# Mutations in an antibody Fv against a stress-response A/B barrel protein

The starting design was an antibody Fv of 223 residues, modelled across helices and a neighbouring strand of a stress-response A/B barrel domain-containing protein from leotiomyceta. All structures and changes in binding described here were predicted by computer, and none was measured experimentally.

Target: MGLIHILFFKFGASAPSDIVADICQRLVSLQEKCVSPNTGKPYIKSFKGGKDNSPEGKQGGFTHAFVCEFENDADRYYYLNRDPAHLAFVDSLSTAPPGLIEDLKVLDFAPGIF

Starting design: VH: QVQLQESGPGLVKPSETLSLTCTVSGFLIFLTNWHWVRQAPGKGLEWLGVIEISGATVYNTPFTSRLTISVDTSKNQFSLKLSSVTAADTAVYYCARVDYEGGLHWGQGTLVTVSS VL: EIVLTQSPDFQSVTPKEKVTITCRASQSIDKNLHWYQQKPDQSPKLLIKHATESASGIPSRFSGSGSGTDFTLTINSLEAEDAATYYCQQDYEYPWTFGQGTKLEIK

Residues are numbered sequentially along each chain, not by an antibody scheme.

VH covered a largely hydrophobic surface. In CDR-H1, Phe27 rested on target helix residues Val90 and Ser94, Phe30 lay along target Ile101 to Leu104, and Leu31 met target Leu93 and Leu104. CDR-H2 reached the strand, with Ile53 against target Leu104 and Val106, and Ser54 against target Val106. In CDR-H3, Arg97 formed a salt bridge with target Asp91, and Tyr100 leaned on target Ala88 and Asp91.

VL faced a more polar, helical patch. VL Asn32 and Asp91 lay against target Arg82, while VL Tyr94 and Trp96 engaged target Tyr77 and Asn81. VH Asn33 also hydrogen-bonded to target Asn81.

## VL Y92F

The Y92F candidate scored level with the starting design, which remained the running best. In CDR-L3, Tyr92 had only grazed target Tyr77 and Arg82, and phenylalanine did the same. The hydroxyl therefore seemed to contribute little.

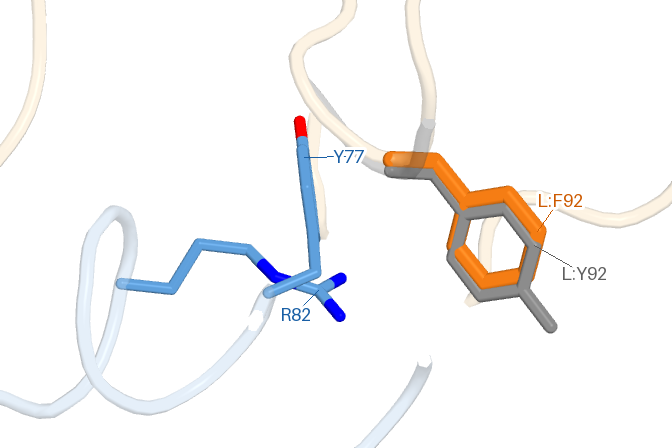
VL Y92F beside target Tyr77 and Arg82, with the old side chain in gray, the new one in orange and target residues in blue. Here and below, any dashes link polar atoms that lie close in one sampled model; the description keeps to bonds found in a majority of the models.

## VH I53W

I53W was predicted to be strongly deleterious. VH Ile53 had fitted against Leu104 and Val106 on the target strand, but with tryptophan the Fv could not be placed reliably. The large indole may have needed more room than this site offered.

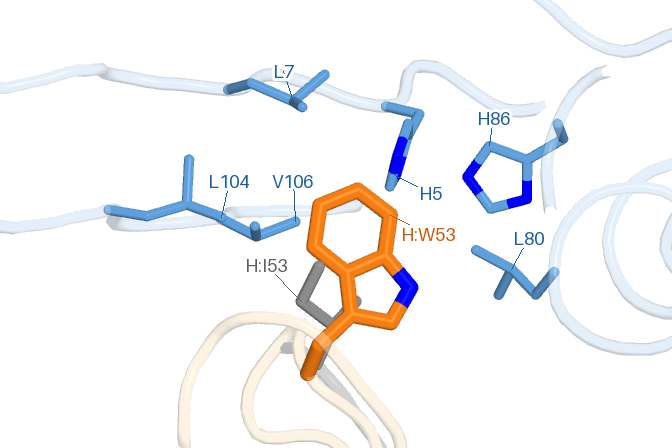
VH I53W with target His5, Leu7, Leu80, His86, Leu104 and Val106.

## VL W96I

Computed binding went down sharply with W96I. The CDR-L3 tryptophan had hydrogen-bonded to target Tyr77 and pressed against target Asn81, and the candidate gave no dependable model of the complex. Isoleucine has neither the indole NH nor the broad, flat ring, and either loss could have mattered.

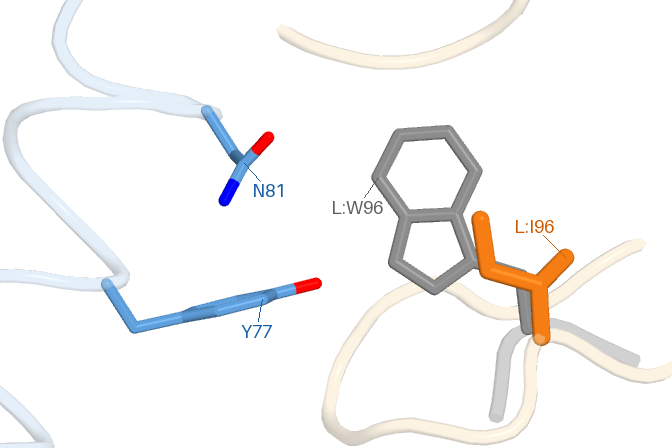
VL W96I laid onto the earlier design's pose, with target Tyr77 and Asn81.

## VH Y100F

Y100F was predicted to be neutral and was not kept. Phenylalanine at this CDR-H3 position preserved the tyrosine's packing against target Asp91 but lost its contact with target Ala88. Neither that contact nor the hydroxyl appeared essential.

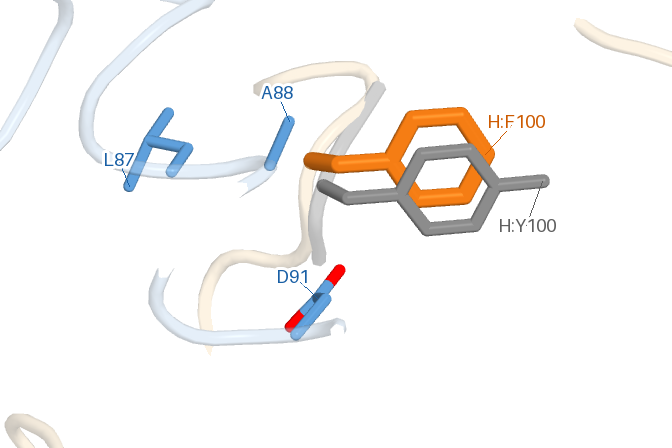
VH Y100F near target Leu87, Ala88 and Asp91.

## VL D91F

With D91F, computed binding hardly moved, and the starting design stayed in place. Like the aspartate, VL Phe91 lay against target Arg82 and hydrogen-bonded to target Tyr77 through its backbone, a bond that needs no particular side chain. Elsewhere, VH Leu28 gained contact with target Ile101, and VH Asn33 lost its hydrogen bond to target Asn81.

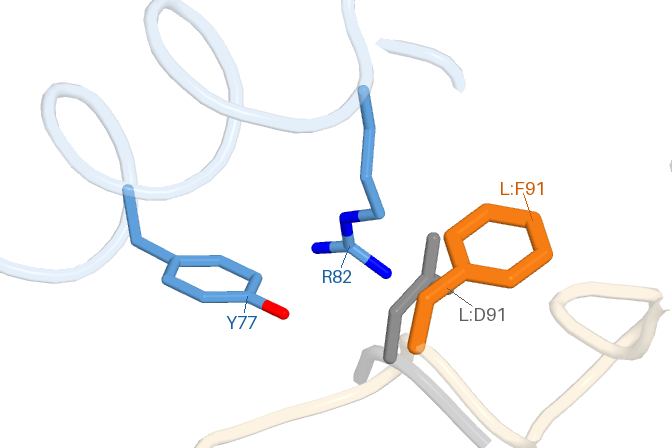
VL D91F with target Tyr77 and Arg82.

## VL W96L

The W96L candidate scored far below the running best. Where VL Trp96 had engaged target Tyr77 and Asn81, leucine left the whole binding arrangement uncertain. Together with the isoleucine result, this suggested that hydrophobicity alone could not replace the shape or hydrogen bonding of the indole.

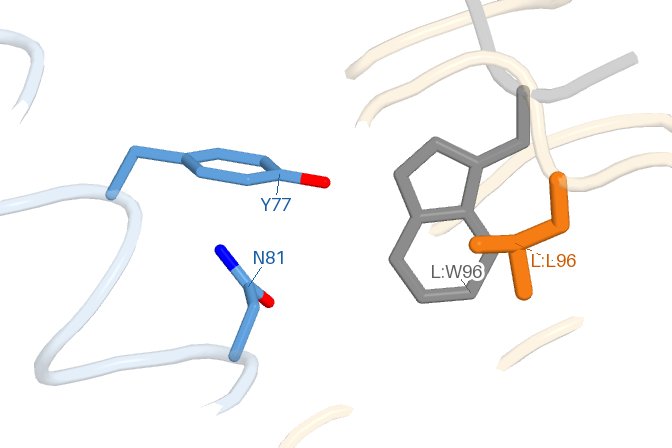
VL W96L beside target Tyr77 and Asn81.

## VL D91N

D91N was predicted to boost binding greatly, and this candidate became the running best. VL Asn91 kept the backbone hydrogen bond to target Tyr77 and the packing against target Arg82, and added a backbone hydrogen bond to that arginine. VH Leu28 and Leu31 both gained contact with target Ile101, while the bond from VH Asn33 to target Asn81 disappeared.

Asparagine is close to aspartate in size but uncharged. Phenylalanine had also removed the charge, with no predicted benefit, so neutrality alone was an unlikely explanation. A small, neutral amide may have let CDR-L3 settle with its backbone better placed against the arginine.

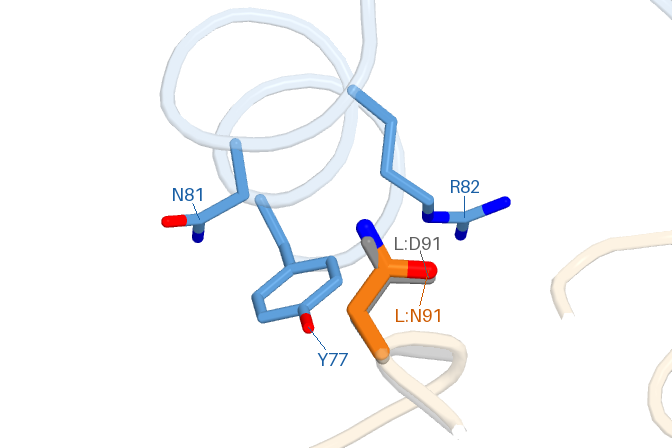
VL D91N with target Tyr77, Asn81 and Arg82.

## VH I53Q

Added to the design carrying VL D91N, I53Q came out far behind in the prediction. No trustworthy placement of the Fv emerged, so the glutamine's contacts could not be read. Target Leu104 and Val106, which isoleucine had covered, have side chains that cannot hydrogen-bond, and probably made poor partners for a polar amide.

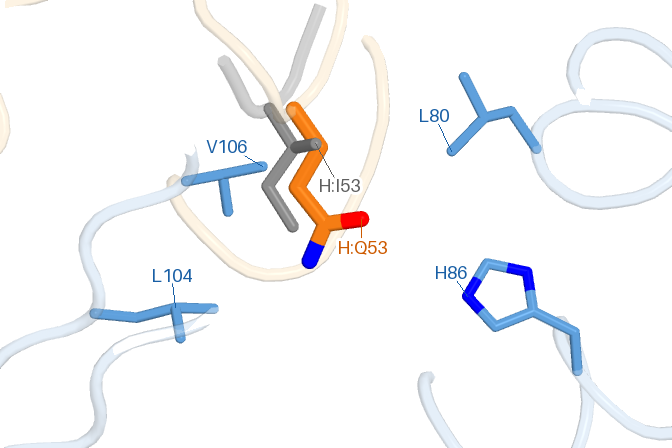
VH I53Q among target Leu80, His86, Leu104 and Val106.

## VH F27Y

F27Y was predicted to diminish binding severely. VH Phe27 had rested on target Val90 and Ser94, whereas the tyrosine candidate could not be positioned with confidence. The only chemical addition was a hydroxyl, which may have crowded the helix or been buried without a partner.

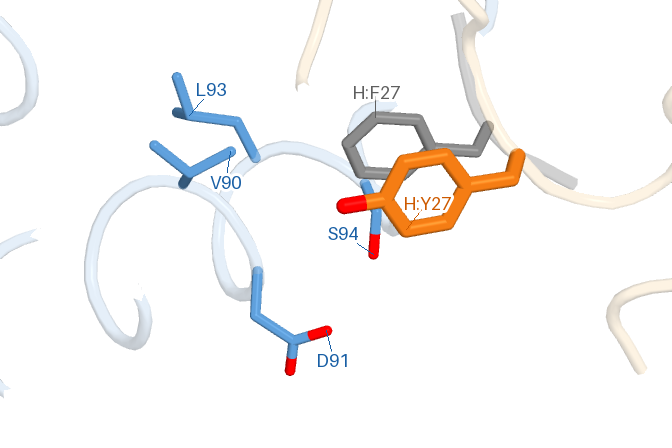
VH F27Y near target Val90, Asp91, Leu93 and Ser94.

## VL Y92E

Computed binding went up with Y92E, which joined VL D91N in the running best. In place of the tyrosine's glancing contacts, VL Glu92 made a backbone hydrogen bond to target Arg82. A negative charge near the arginine plausibly helped too, although this model showed no salt bridge between them.

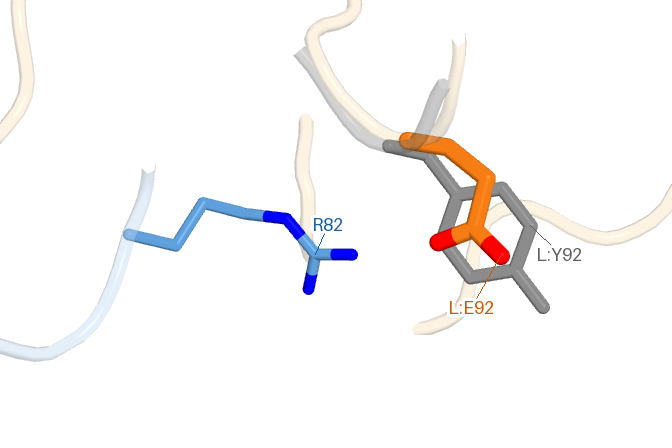
VL Y92E beside target Arg82.

## VL E92I

The E92I candidate scored below the new running best. Isoleucine only brushed target Tyr77 and Arg82, and the backbone hydrogen bonds to that arginine were lost from both VL position 92 and VL Asn91. Glutamate seemed to support a local loop arrangement that the hydrophobic replacement did not.

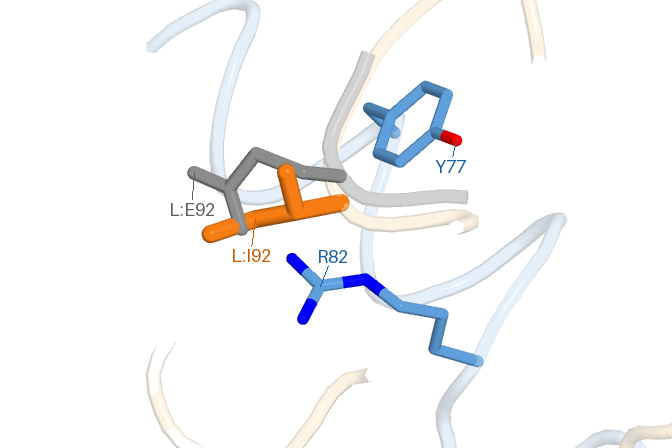
VL E92I with target Tyr77 and Arg82.

## VH I53L

I53L was predicted to be deleterious. Leucine kept the contact with target Val106 but no longer packed against target Leu104. Because leucine and isoleucine differ only in branching, shape appeared to matter here as well as hydrophobicity. That reading also fitted the larger setbacks with bulky tryptophan and polar glutamine.

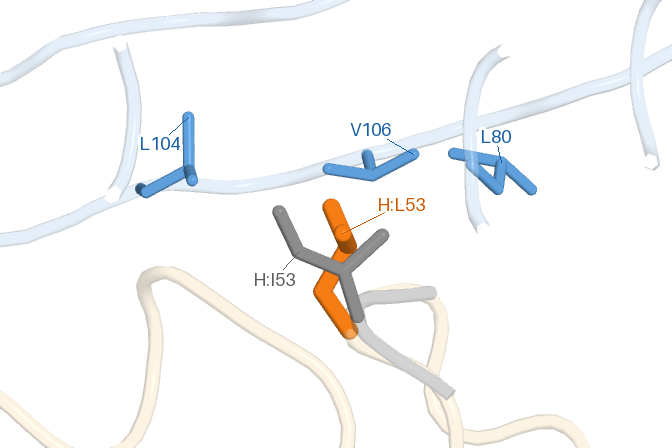
VH I53L near target Leu80, Leu104 and Val106.

## VH L28S

With L28S, computed binding went down. In the running best, this CDR-H1 leucine lay against Ile101 in a target loop, which serine scarcely reached. VH Phe27 picked up a contact with target Leu93, but that apparently did not make up for the lost hydrophobic packing.

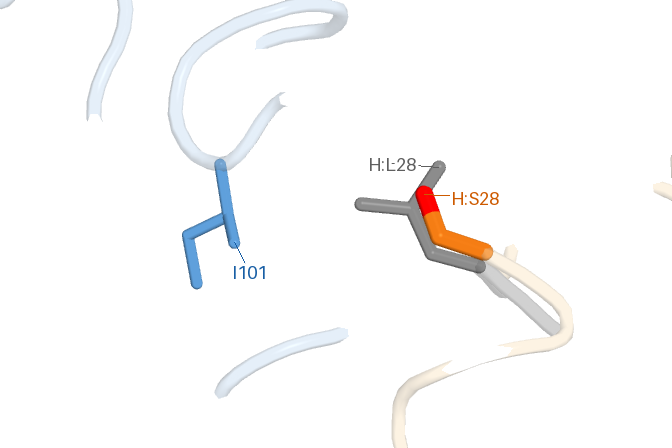
VH L28S beside target Ile101.

## VL E93Y

E93Y came out behind in the prediction. Glutamate and tyrosine alike made only marginal contact with target Tyr77, and neighbouring VL Glu92 gained a salt bridge to target Arg82. The contacts did not explain the decline.

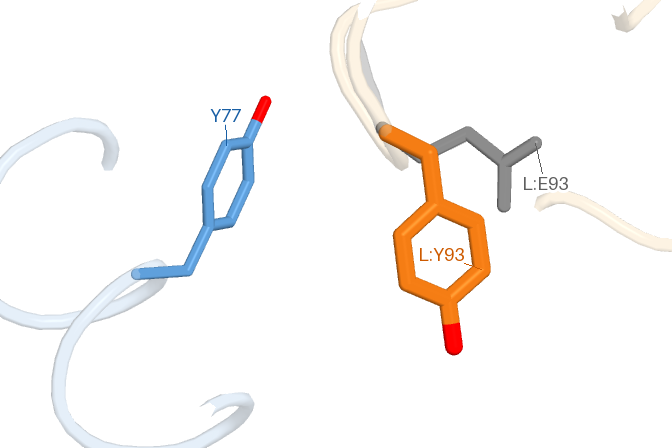
VL E93Y with target Tyr77.

## VL Y94N

Y94N was predicted to diminish binding. VL Tyr94 had packed against target Tyr77 and hydrogen-bonded to target Asn81; asparagine lost the bond and only skimmed the target tyrosine. It was probably too short to do either job. The salt bridge between VL Glu92 and target Arg82 appeared again without rescuing the candidate.

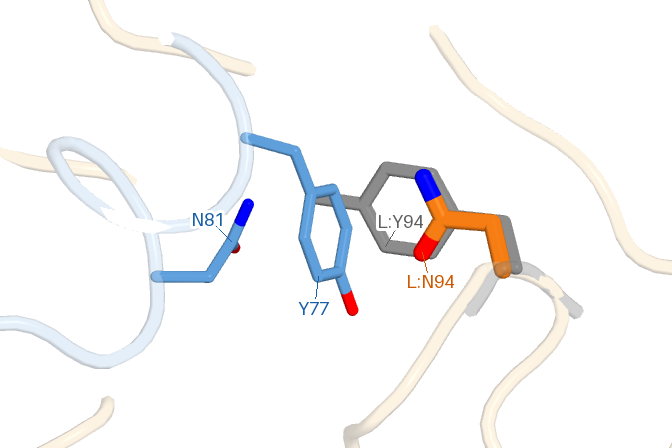
VL Y94N near target Tyr77 and Asn81.

## VL Y94R

The Y94R candidate scored far below the running best. Arginine retained both the packing against target Tyr77 and the hydrogen bond to target Asn81, and VL Glu92 again paired with target Arg82, so the contacts left the drop unexplained. Both replacements at this position removed an aromatic ring, and arginine may have paid a further price for bringing positive charge toward target Arg82.

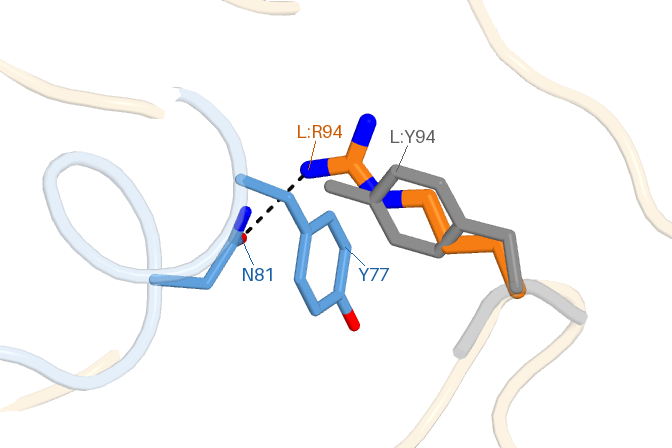
VL Y94R with target Tyr77 and Asn81.

## VH F30W

Computed binding went down steeply with F30W. Tryptophan covered the same target stretch as phenylalanine, comprising Ile101, Glu102, Asp103 and Leu104, but VH Leu28 and Leu31 both lost contact with target Ile101. The larger ring may have kept its own place at the expense of its CDR-H1 neighbours.

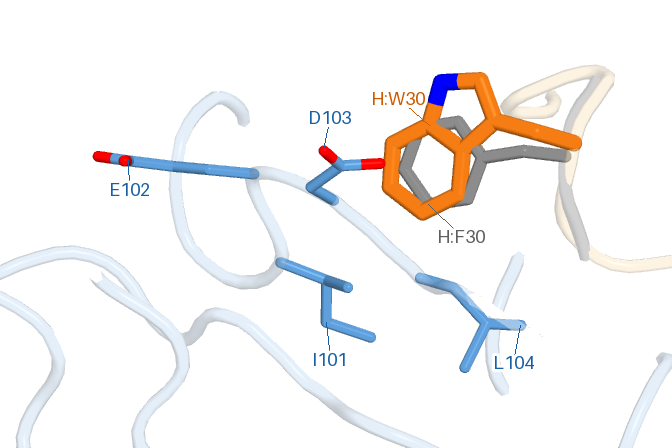
VH F30W alongside target Ile101, Glu102, Asp103 and Leu104.

## VH R97K

R97K was predicted to be neutral and was not carried forward. The CDR-H3 arginine had formed a salt bridge with target Asp91, whereas the shorter lysine hardly reached it. Either that bridge contributed little, or a positive charge nearby was enough.

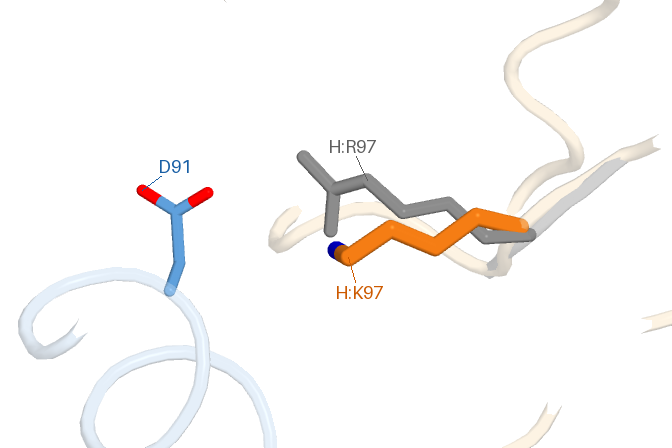
VH R97K beside target Asp91.

## The final design: VL D91N and Y92E

The best design overall carried VL D91N and Y92E, with VH unchanged. It scored far above the starting design, and its interface was predicted with confidence.

Final design: VH: QVQLQESGPGLVKPSETLSLTCTVSGFLIFLTNWHWVRQAPGKGLEWLGVIEISGATVYNTPFTSRLTISVDTSKNQFSLKLSSVTAADTAVYYCARVDYEGGLHWGQGTLVTVSS VL: EIVLTQSPDFQSVTPKEKVTITCRASQSIDKNLHWYQQKPDQSPKLLIKHATESASGIPSRFSGSGSGTDFTLTINSLEAEDAATYYCQQNEEYPWTFGQGTKLEIK

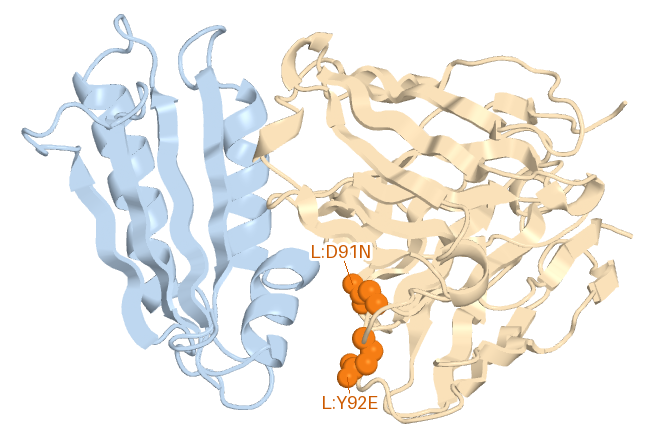
The whole final complex, with the target in pale blue, the binder in pale orange and the side chains changed by VL D91N and Y92E as orange spheres.

## What the predictions favored against this target

On the VH side, the predictions favored closely fitted hydrophobic side chains: Phe27 on the target helix at Val90 and Ser94; Leu28, Phe30 and Leu31 around target Ile101; and Ile53 on target Leu104 and Val106. Changes to avoid were a hydroxyl on the ring at VH 27, a small polar residue at VH 28, a larger ring at VH 30, and added bulk, polarity or altered branching at VH 53. CDR-H3 was more forgiving of conservative mutations, accepting lysine at 97 or phenylalanine at 100.

On the VL side, the modelled interface centred on target Tyr77, Asn81 and Arg82. The predictions favored aromatic side chains able to hydrogen-bond, namely Tyr94 over asparagine or arginine and Trp96 over aliphatic residues, and they preferred glutamate to tyrosine at VL 93. The predicted gains came from a small neutral amide at VL 91 and an acidic residue at VL 92, with the CDR-L3 backbone hydrogen-bonded to target Arg82.